The target is a DUF2087 domain-containing protein.

Target sequence: MTIDRFFKEGKLLTIPRKTKDKELIFDYLSTQFSEEKSYTEKEVNEILKAFYPDYAILRRFLVDHHYLIRDAYGKSYQKNTEKISK

Starting nanobody sequence: EVQLVESGGGLVKPGGSLRLSCAASGFTFSTYPMAWFRQAPGKEREFVSAINVVSFPHYVDSVKGRFTISRDNAKNSLYLQMNSLRAEDTAVYYCAASTEATRRPSKYLYWGQGTLVTVSS

In silico complex, binder last:
């Protein structure tokens, strides 16, 4: 994985400023979610918290950039299969 | 050389328990999502459970509440605790590694040889 420089012991050191580097990081984080499972926000946070203390920023980016799809009520999240198919 | 070696299969009565292990070598275990698949005679290989690199699991509905997947990154090992076993759980169980925590077997890069679990009276 070409993203190793952003991680230490499986933890994300910082969120990079460059869009290309952000995309690499968030592509990688998306691989930790299954396309066949619906996640609660608590479950999404549990996964992301293991990588970075400010997991809410990661979750917002994943939703805003269409890696995850949040339902209209904000109760469940699903992996965006159209994003990962590219 | 990547190796995944399953163990712990055997014969057990319905309602019993088994613990499967998978010893991994030849790759950086801690960076790969891992899964168990199974194949019964005359059937296609099916997904059982997967676990991502931060130990978050998911399961096929038929085993949820009975099976527990876990990993020990320090020992390069994957486990499947199987409780309340049923005849339909009889299968060869395979350990697999992927870059994704997915149910799709075509996404799995490395596979073990399998360990046989027989659930019978």
């Amino acid at each position: 994985m070409t993203i190793d420089r952003f991680f230490k012991e499986g933890k994300l050191l910082t969120i990079p400023r460059k869009t290309k580097d952000k995309e690499l990081i968030f592509d990688y984080l998306s691989t930790q979610f299954s396309e066949e499972k619906s996640y609660t926000e608590k479950e999404v946070n549990e996964i992301l918290k293991a990588f970075y203390p400010d997991y809410a920023i990661l979750r917002r980016f994943l939703v805003d950039h269409h890696y995850l799809i949040r339902d209209a009520y904000g109760k469940s999240y699903q992996k965006n299969t159209e994003k990962i198919s590219k | 050389e990547v190796q995944l070696v399953e163990s712990g299969g055997g014969l057990v009565k319905p309602g019993g328990s088994l613990r499967l292990s998978c010893a991994a070598s030849g790759f950086t275990f801690s960076t790969y999502p891992m899964a168990w698949f199974r194949q019964a005679p005359g059937k296609e290989r099916e997904f059982v459970s997967a676990i991502n690199v931060v130990s978050f699991p998911h399961y096929v509905d038929s085993v949820k509440g009975r099976f527990t997947i876990s990993r020990d990154n320090a020992k390069n090992s994957l486990y499947l605790q199987m409780n309340s076993l049923r005849a339909e759980d009889t299968a060869v169980y395979y350990c697999a590694a992927s870059t994704e925590a997915t149910r799709r077997p075509s996404k799995y890069l490395y596979w073990g040889q399998g360990t046989l679990v027989t659930v019978s009276s």

Every structure and every effect on binding described here is predicted by computation rather than measured.

In the starting design, the first incumbent, CDR2 residue Asn52 rests against target Gln32 and hydrogen-bonds to its backbone. Does N52S raise, lower or preserve predicted binding?

It lowers it sharply, and the variant cannot be placed reliably on the target. Serine may be too short to make the same hydrogen bond.

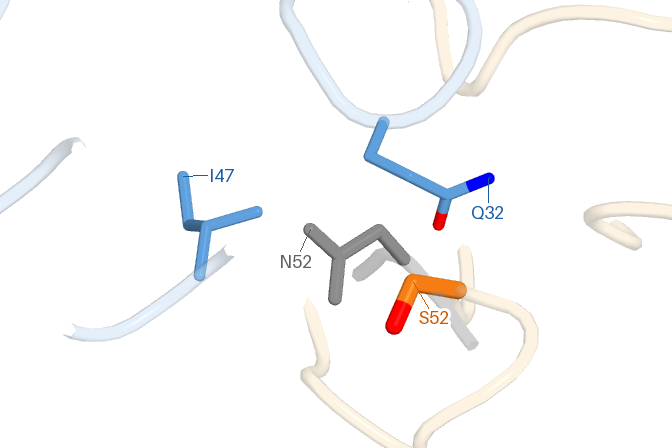
N52S near target Gln32 and Ile47, with the old side chain in gray, the new one in orange and target residues in blue. Only one of the repeated predictions is pictured each time, with dashes for its possible hydrogen bonds; a bond that most other predictions lack is treated as absent in the text.

Phe56, in the binder's CDR2, lies against target Lys37, Tyr39, Glu43, Glu46 and Ile47. Is the F56Y variant predicted to outperform the incumbent?

No, it falls far short, and no dependable binding arrangement emerges. Tyrosine adds only a hydroxyl, which suggests that this site is particular about the ring's size and polarity.

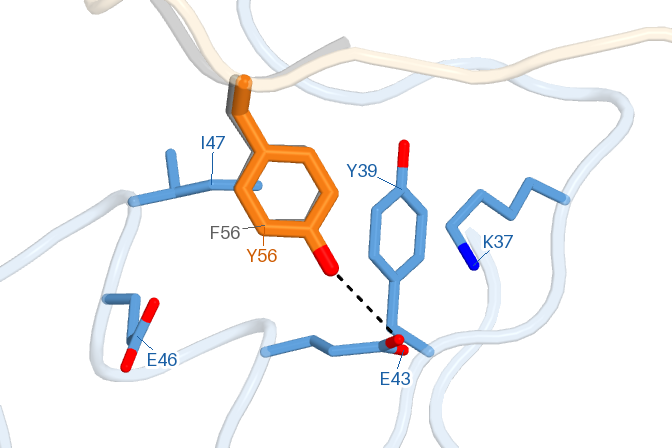
F56Y among target Lys37, Tyr39, Glu43, Glu46 and Ile47.

How does N52Q, which lengthens the binder amide that bonds to the backbone of target Gln32, change predicted affinity?

It probably lowers it greatly, and the modelled complex becomes uncertain. With serine shorter and glutamine longer, the position seems to need the particular reach of asparagine.

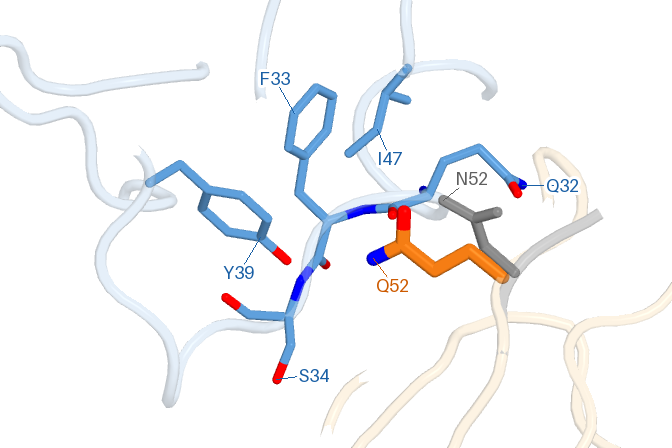
N52Q overlaid on the incumbent's pose, with target Gln32, Phe33, Ser34, Tyr39 and Ile47.

Thr102, in the binder's CDR3, hydrogen-bonds to target Glu35. Does T102R leave predicted binding unchanged?

No, it goes down steeply, leaving no trustworthy contacts to inspect. A positive charge might seem suited to target Glu35 and Glu36, but the long arginine may not fit where a compact threonine does.

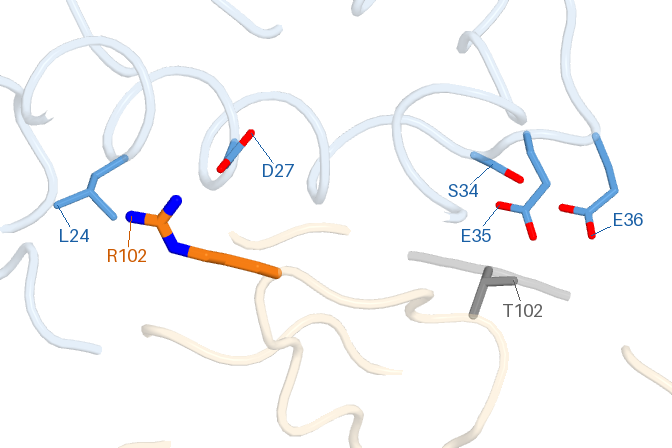
T102R superimposed on the incumbent's pose, with target Leu24, Asp27, Ser34, Glu35 and Glu36.

F56T puts a small polar side chain in place of the binder ring that touches target Tyr39, Ile47 and their neighbours. Is it expected to raise, lower or preserve binding?

It lowers it by a wide margin, and the binder's placement is unresolved. Threonine probably cannot span the surface that the ring covers between the target's loop and helix.

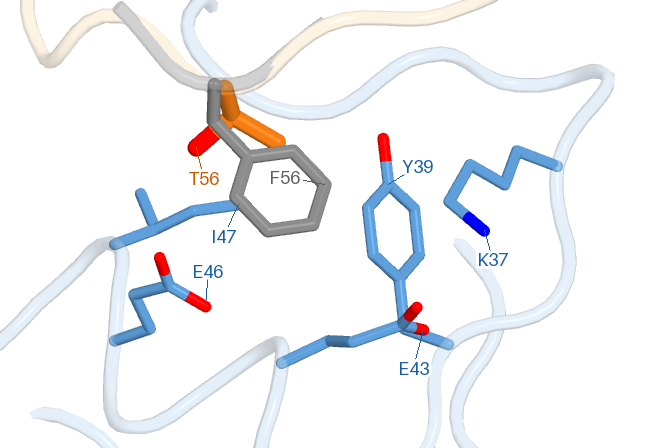
F56T laid onto the incumbent's pose beside target Lys37, Tyr39, Glu43, Glu46 and Ile47.

F56H keeps an aromatic ring where binder Phe56 meets target Tyr39 and Ile47. Is it correct to say that this variant beats the incumbent in predicted binding?

No, it does far worse, with no reliable model of the complex. Histidine is smaller and more polar than phenylalanine, so aromatic character alone appears insufficient.

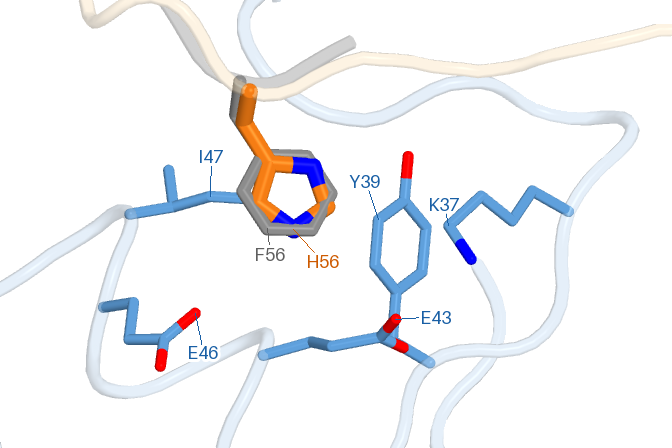
F56H with target Lys37, Tyr39, Glu43, Glu46 and Ile47.

Pro33, in the binder's CDR1, only grazes target Thr31 and Gln32. How does P33A change computed affinity?

It probably lowers it, and the binding geometry is left in doubt. Such light contacts do not explain the loss, though proline's rigid backbone may help to shape the loop.

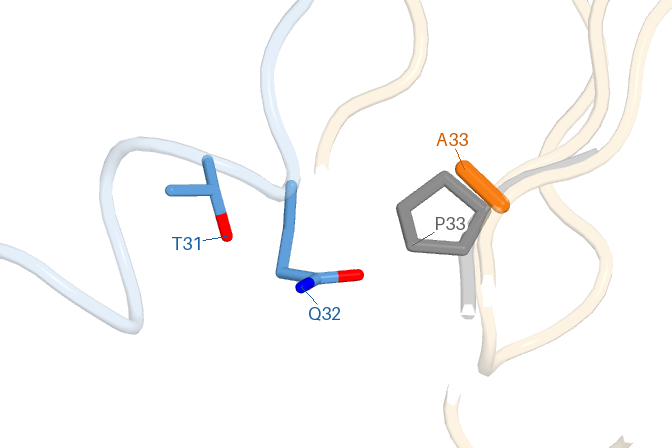
P33A beside target Thr31 and Gln32.

Arg104, in the binder's CDR3, makes only glancing contact with target Glu35 and Glu36. Does R104H leave modelled binding unchanged?

No, it goes down. His104 hydrogen-bonds to both glutamates and lies against Glu35, so the contacts do not account for the result. A residue can gain interactions while the design as a whole loses ground.

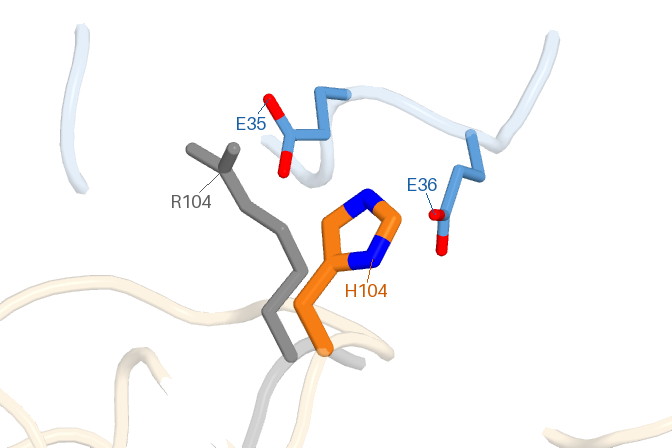
R104H next to target Glu35 and Glu36.

F56D places a carboxylate where the binder's ring contacts target Lys37, Tyr39, Glu43, Glu46 and Ile47. Does it raise, lower or preserve predicted binding?

It lowers it severely, and no convincing complex is found. Aspartate gives up the ring's nonpolar surface, and repulsion from the two glutamates probably outweighs any attraction to the lysine.

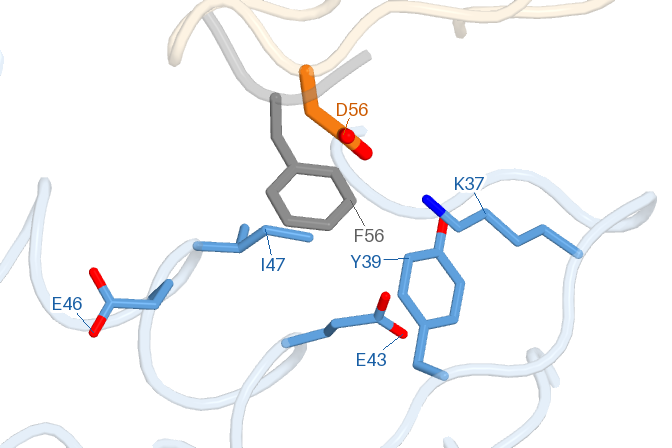
F56D among target Lys37, Tyr39, Glu43, Glu46 and Ile47.

Glu100, in the binder's CDR3, leans on target Thr31. Is the E100P variant expected to bind better than the incumbent?

No, it underperforms, and its position on the target is unclear. Proline removes a charge and restricts the backbone, which could disturb the adjacent main-chain hydrogen bond between binder Ala101 and target Thr31.

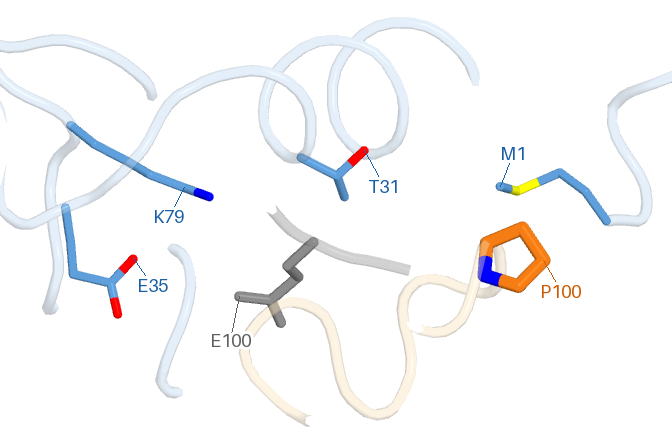
E100P overlaid on the incumbent's pose, with target Met1, Thr31, Glu35 and Lys79.

Arg103, in the binder's CDR3, sits against target Glu36. How does the charge reversal R103E change predicted affinity?

It probably raises it, and this variant becomes the incumbent. Glu103 still touches Glu36 and now hydrogen-bonds to it through the binder's backbone, while binder Thr102 also gains a hydrogen bond to Glu36. These bonds apparently outweigh the cost of bringing two negative charges close together.

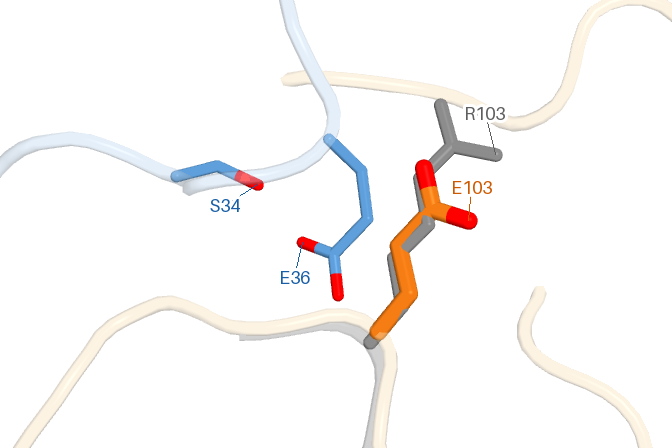
R103E with target Ser34 and Glu36.

With R103E in place, binder Phe56 still contacts target Lys37, Tyr39, Glu43, Glu46 and Ile47. Does F56Y on this background leave predicted binding unchanged?

No, it drops a long way. Tyr56 hydrogen-bonds to Glu43 and stays against the helix, but no longer rests on Lys37 or Tyr39, and binder Val54 loses its contact with target Ile47. Accommodating the hydroxyl seems to shift CDR2 out of its close fit.

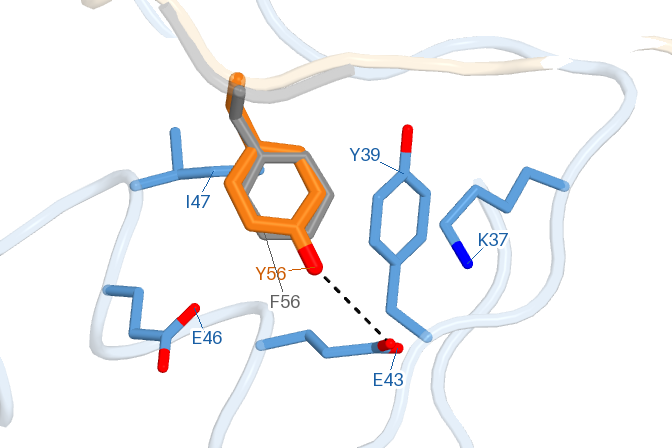
F56Y in the R103E design, with target Lys37, Tyr39, Glu43, Glu46 and Ile47.

Binder Thr102 now hydrogen-bonds to target Glu36. Does T102K raise, lower or preserve computed binding?

It lowers it drastically, and the variant has no well-defined placement. As with arginine, a long positive side chain seems a poor substitute for threonine's short reach and hydroxyl group.

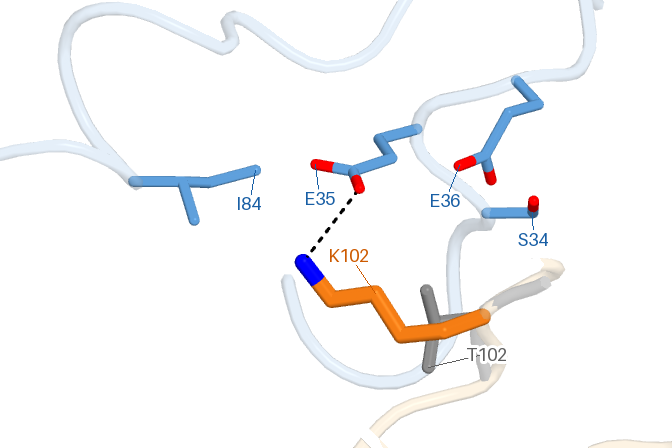
T102K near target Ser34, Glu35, Glu36 and Ile84.

Ala101, in the binder's CDR3, shares a backbone-to-backbone hydrogen bond with target Thr31. Is it correct to say that A101F outperforms the incumbent in predicted binding?

Yes, it does, making R103E+A101F the new incumbent. Phe101 keeps the backbone bond and settles against target Gln32, Phe33 and Ser34. Binder His58 loses its hydrogen bond and packing with Ser34, and binder Glu100 loses a salt bridge to target Lys79, but the surface buried by the new ring probably more than compensates.

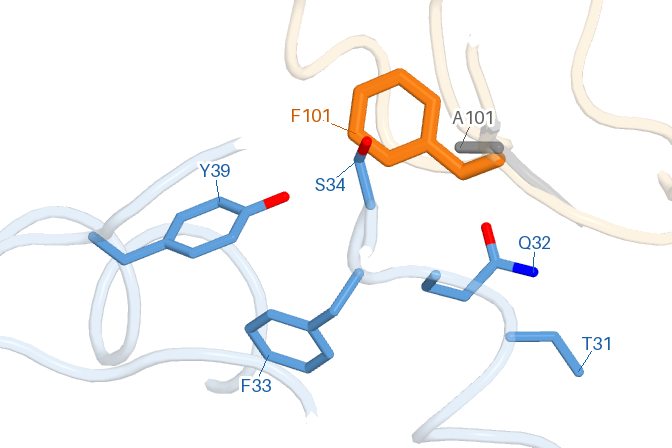
A101F with target Thr31, Gln32, Phe33, Ser34 and Tyr39.

Next to the new Phe101, binder Thr102 retains its hydrogen bond to target Glu36. How does T102K change predicted affinity here?

It probably lowers it a great deal. Lys102 forms a salt bridge with target Glu35 but comes near the like charge of target Lys79. Binder Glu103 gains a hydrogen bond to target Ser34 and loses its backbone bond to Glu36. The new interactions seem unable to replace the loop's hold on Glu36.

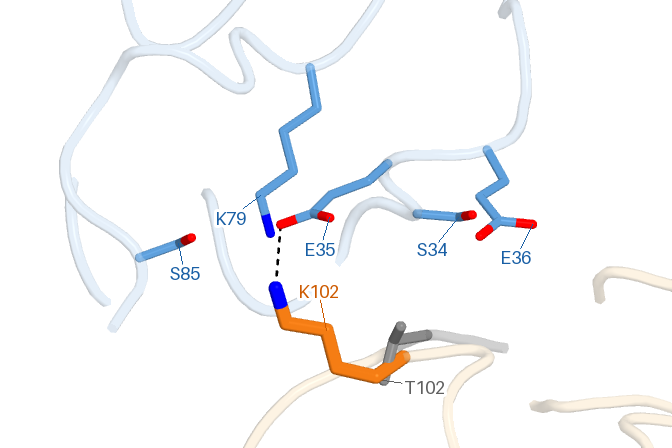
T102K in the R103E+A101F design, with target Ser34, Glu35, Glu36, Lys79 and Ser85.

Binder Glu103 touches target Glu36 and bonds to it through the backbone, despite their matching charges. Does E103Y leave modelled binding unchanged?

No, it goes down heavily. Tyr103 also touches and hydrogen-bonds to Glu36, but the backbone bond is gone, as is the bond from binder Thr102. The loop geometry that supports those bonds may matter more than relief from repulsion.

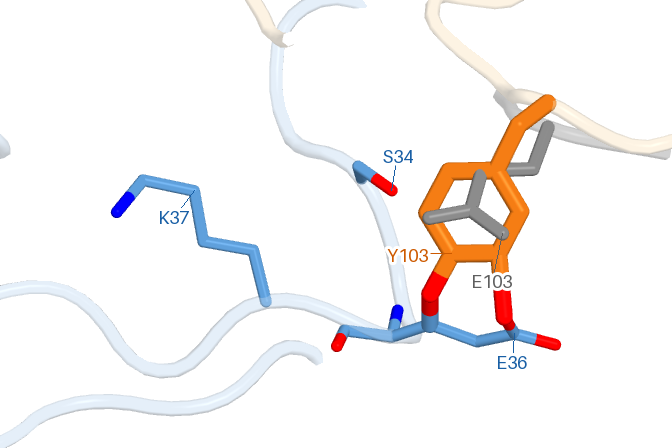
E103Y beside target Ser34, Glu36 and Lys37.

In the incumbent, binder Arg104 forms a salt bridge with target Glu35. Does R104N raise, lower or preserve predicted binding?

It roughly preserves it, and the mutation is not carried forward. Asn104 gives up the salt bridge and merely brushes target Glu36. The bridge therefore seems to add little, perhaps because water competes for both charges.

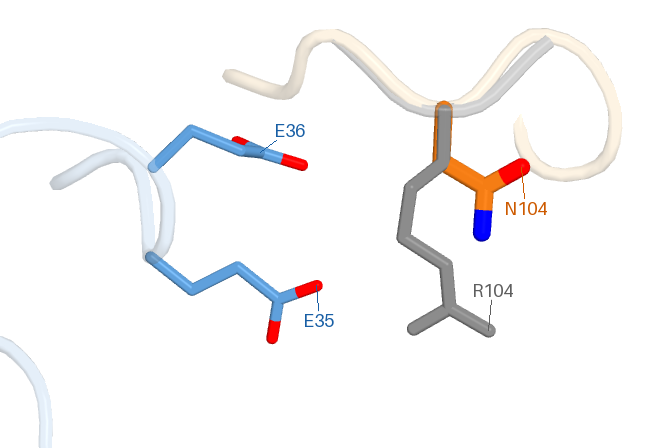
R104N with target Glu35 and Glu36.

F56M puts a flexible nonpolar chain where the binder's ring meets target Lys37, Tyr39, Glu43, Glu46 and Ile47. Is this variant predicted to outperform the incumbent?

No, it trails far behind. Met56 reaches Tyr39, Glu43 and Ile47 but loses the packing against Lys37 and Glu46, although binder Pro57 gains a backbone hydrogen bond to Lys37. The site appears to need phenylalanine's broad, flat shape as well as its hydrophobicity.

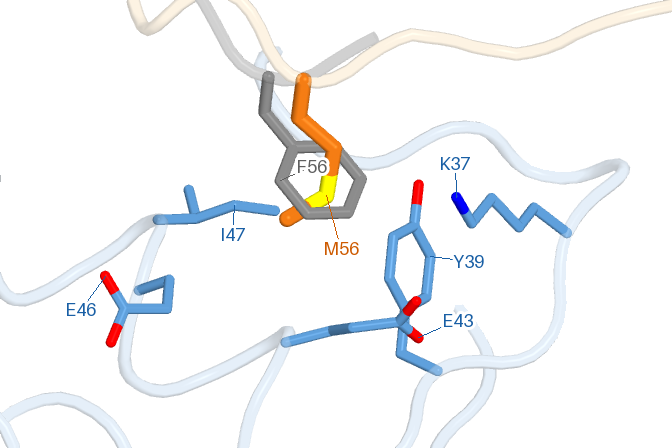
F56M among target Lys37, Tyr39, Glu43, Glu46 and Ile47.

Val53, in the binder's CDR2, nestles against target Gln32 and Phe51, and its backbone hydrogen-bonds to Gln32. How does V53A change computed affinity?

It probably leaves it about unchanged, so the incumbent stays. Ala53 keeps the backbone bond and loses the packing. Elsewhere, the binder's own Thr31 gains contact and a backbone hydrogen bond with target Tyr28, and binder Thr99 gains a backbone hydrogen bond to target Thr31. These gains may offset the loss.

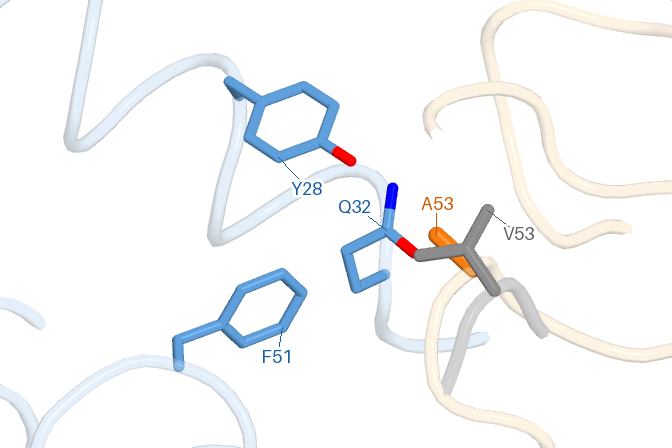
V53A near target Tyr28, Gln32 and Phe51.

The best design overall is R103E+A101F, which is predicted to bind far better than the starting nanobody and has a confidently modelled interface.

Final sequence: EVQLVESGGGLVKPGGSLRLSCAASGFTFSTYPMAWFRQAPGKEREFVSAINVVSFPHYVDSVKGRFTISRDNAKNSLYLQMNSLRAEDTAVYYCAASTEFTERPSKYLYWGQGTLVTVSS

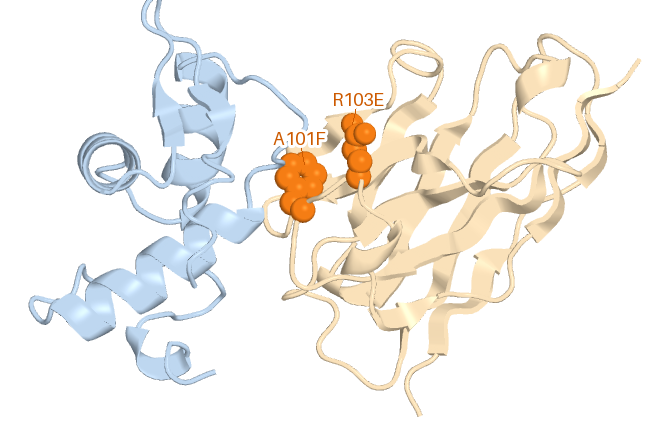
The whole final complex, with the target in pale blue, the binder in pale orange and the side chains of R103E+A101F as orange spheres.

The predictions favor a binder that covers the target's helical surface with CDR2 and follows the stretch from target Thr31 to Glu36 with CDR3. In CDR2, they favor asparagine at 52 to reach the backbone of target Gln32, and phenylalanine at 56 to span target Lys37, Tyr39, Glu43, Glu46 and Ile47. Binder Val54 adds nonpolar contact with target Ile47, Ala50 and Phe51, though no variant tests it, and position 53 accepts valine or alanine.

In CDR3, the predictions favor phenylalanine at 101 against target Gln32 through Ser34, followed by threonine at 102 and glutamate at 103, which hold target Glu36 by hydrogen bonds, the latter through its backbone. Position 104 does about equally well with arginine or asparagine.

They weigh against every tested replacement of binder Asn52 or Phe56, long positive side chains at 102, tyrosine at 103, histidine at 104, proline at 100 and alanine in place of Pro33. Along this target's acidic loop, shape and hydrogen-bond geometry appear to be better guides to predicted binding than opposite charge alone.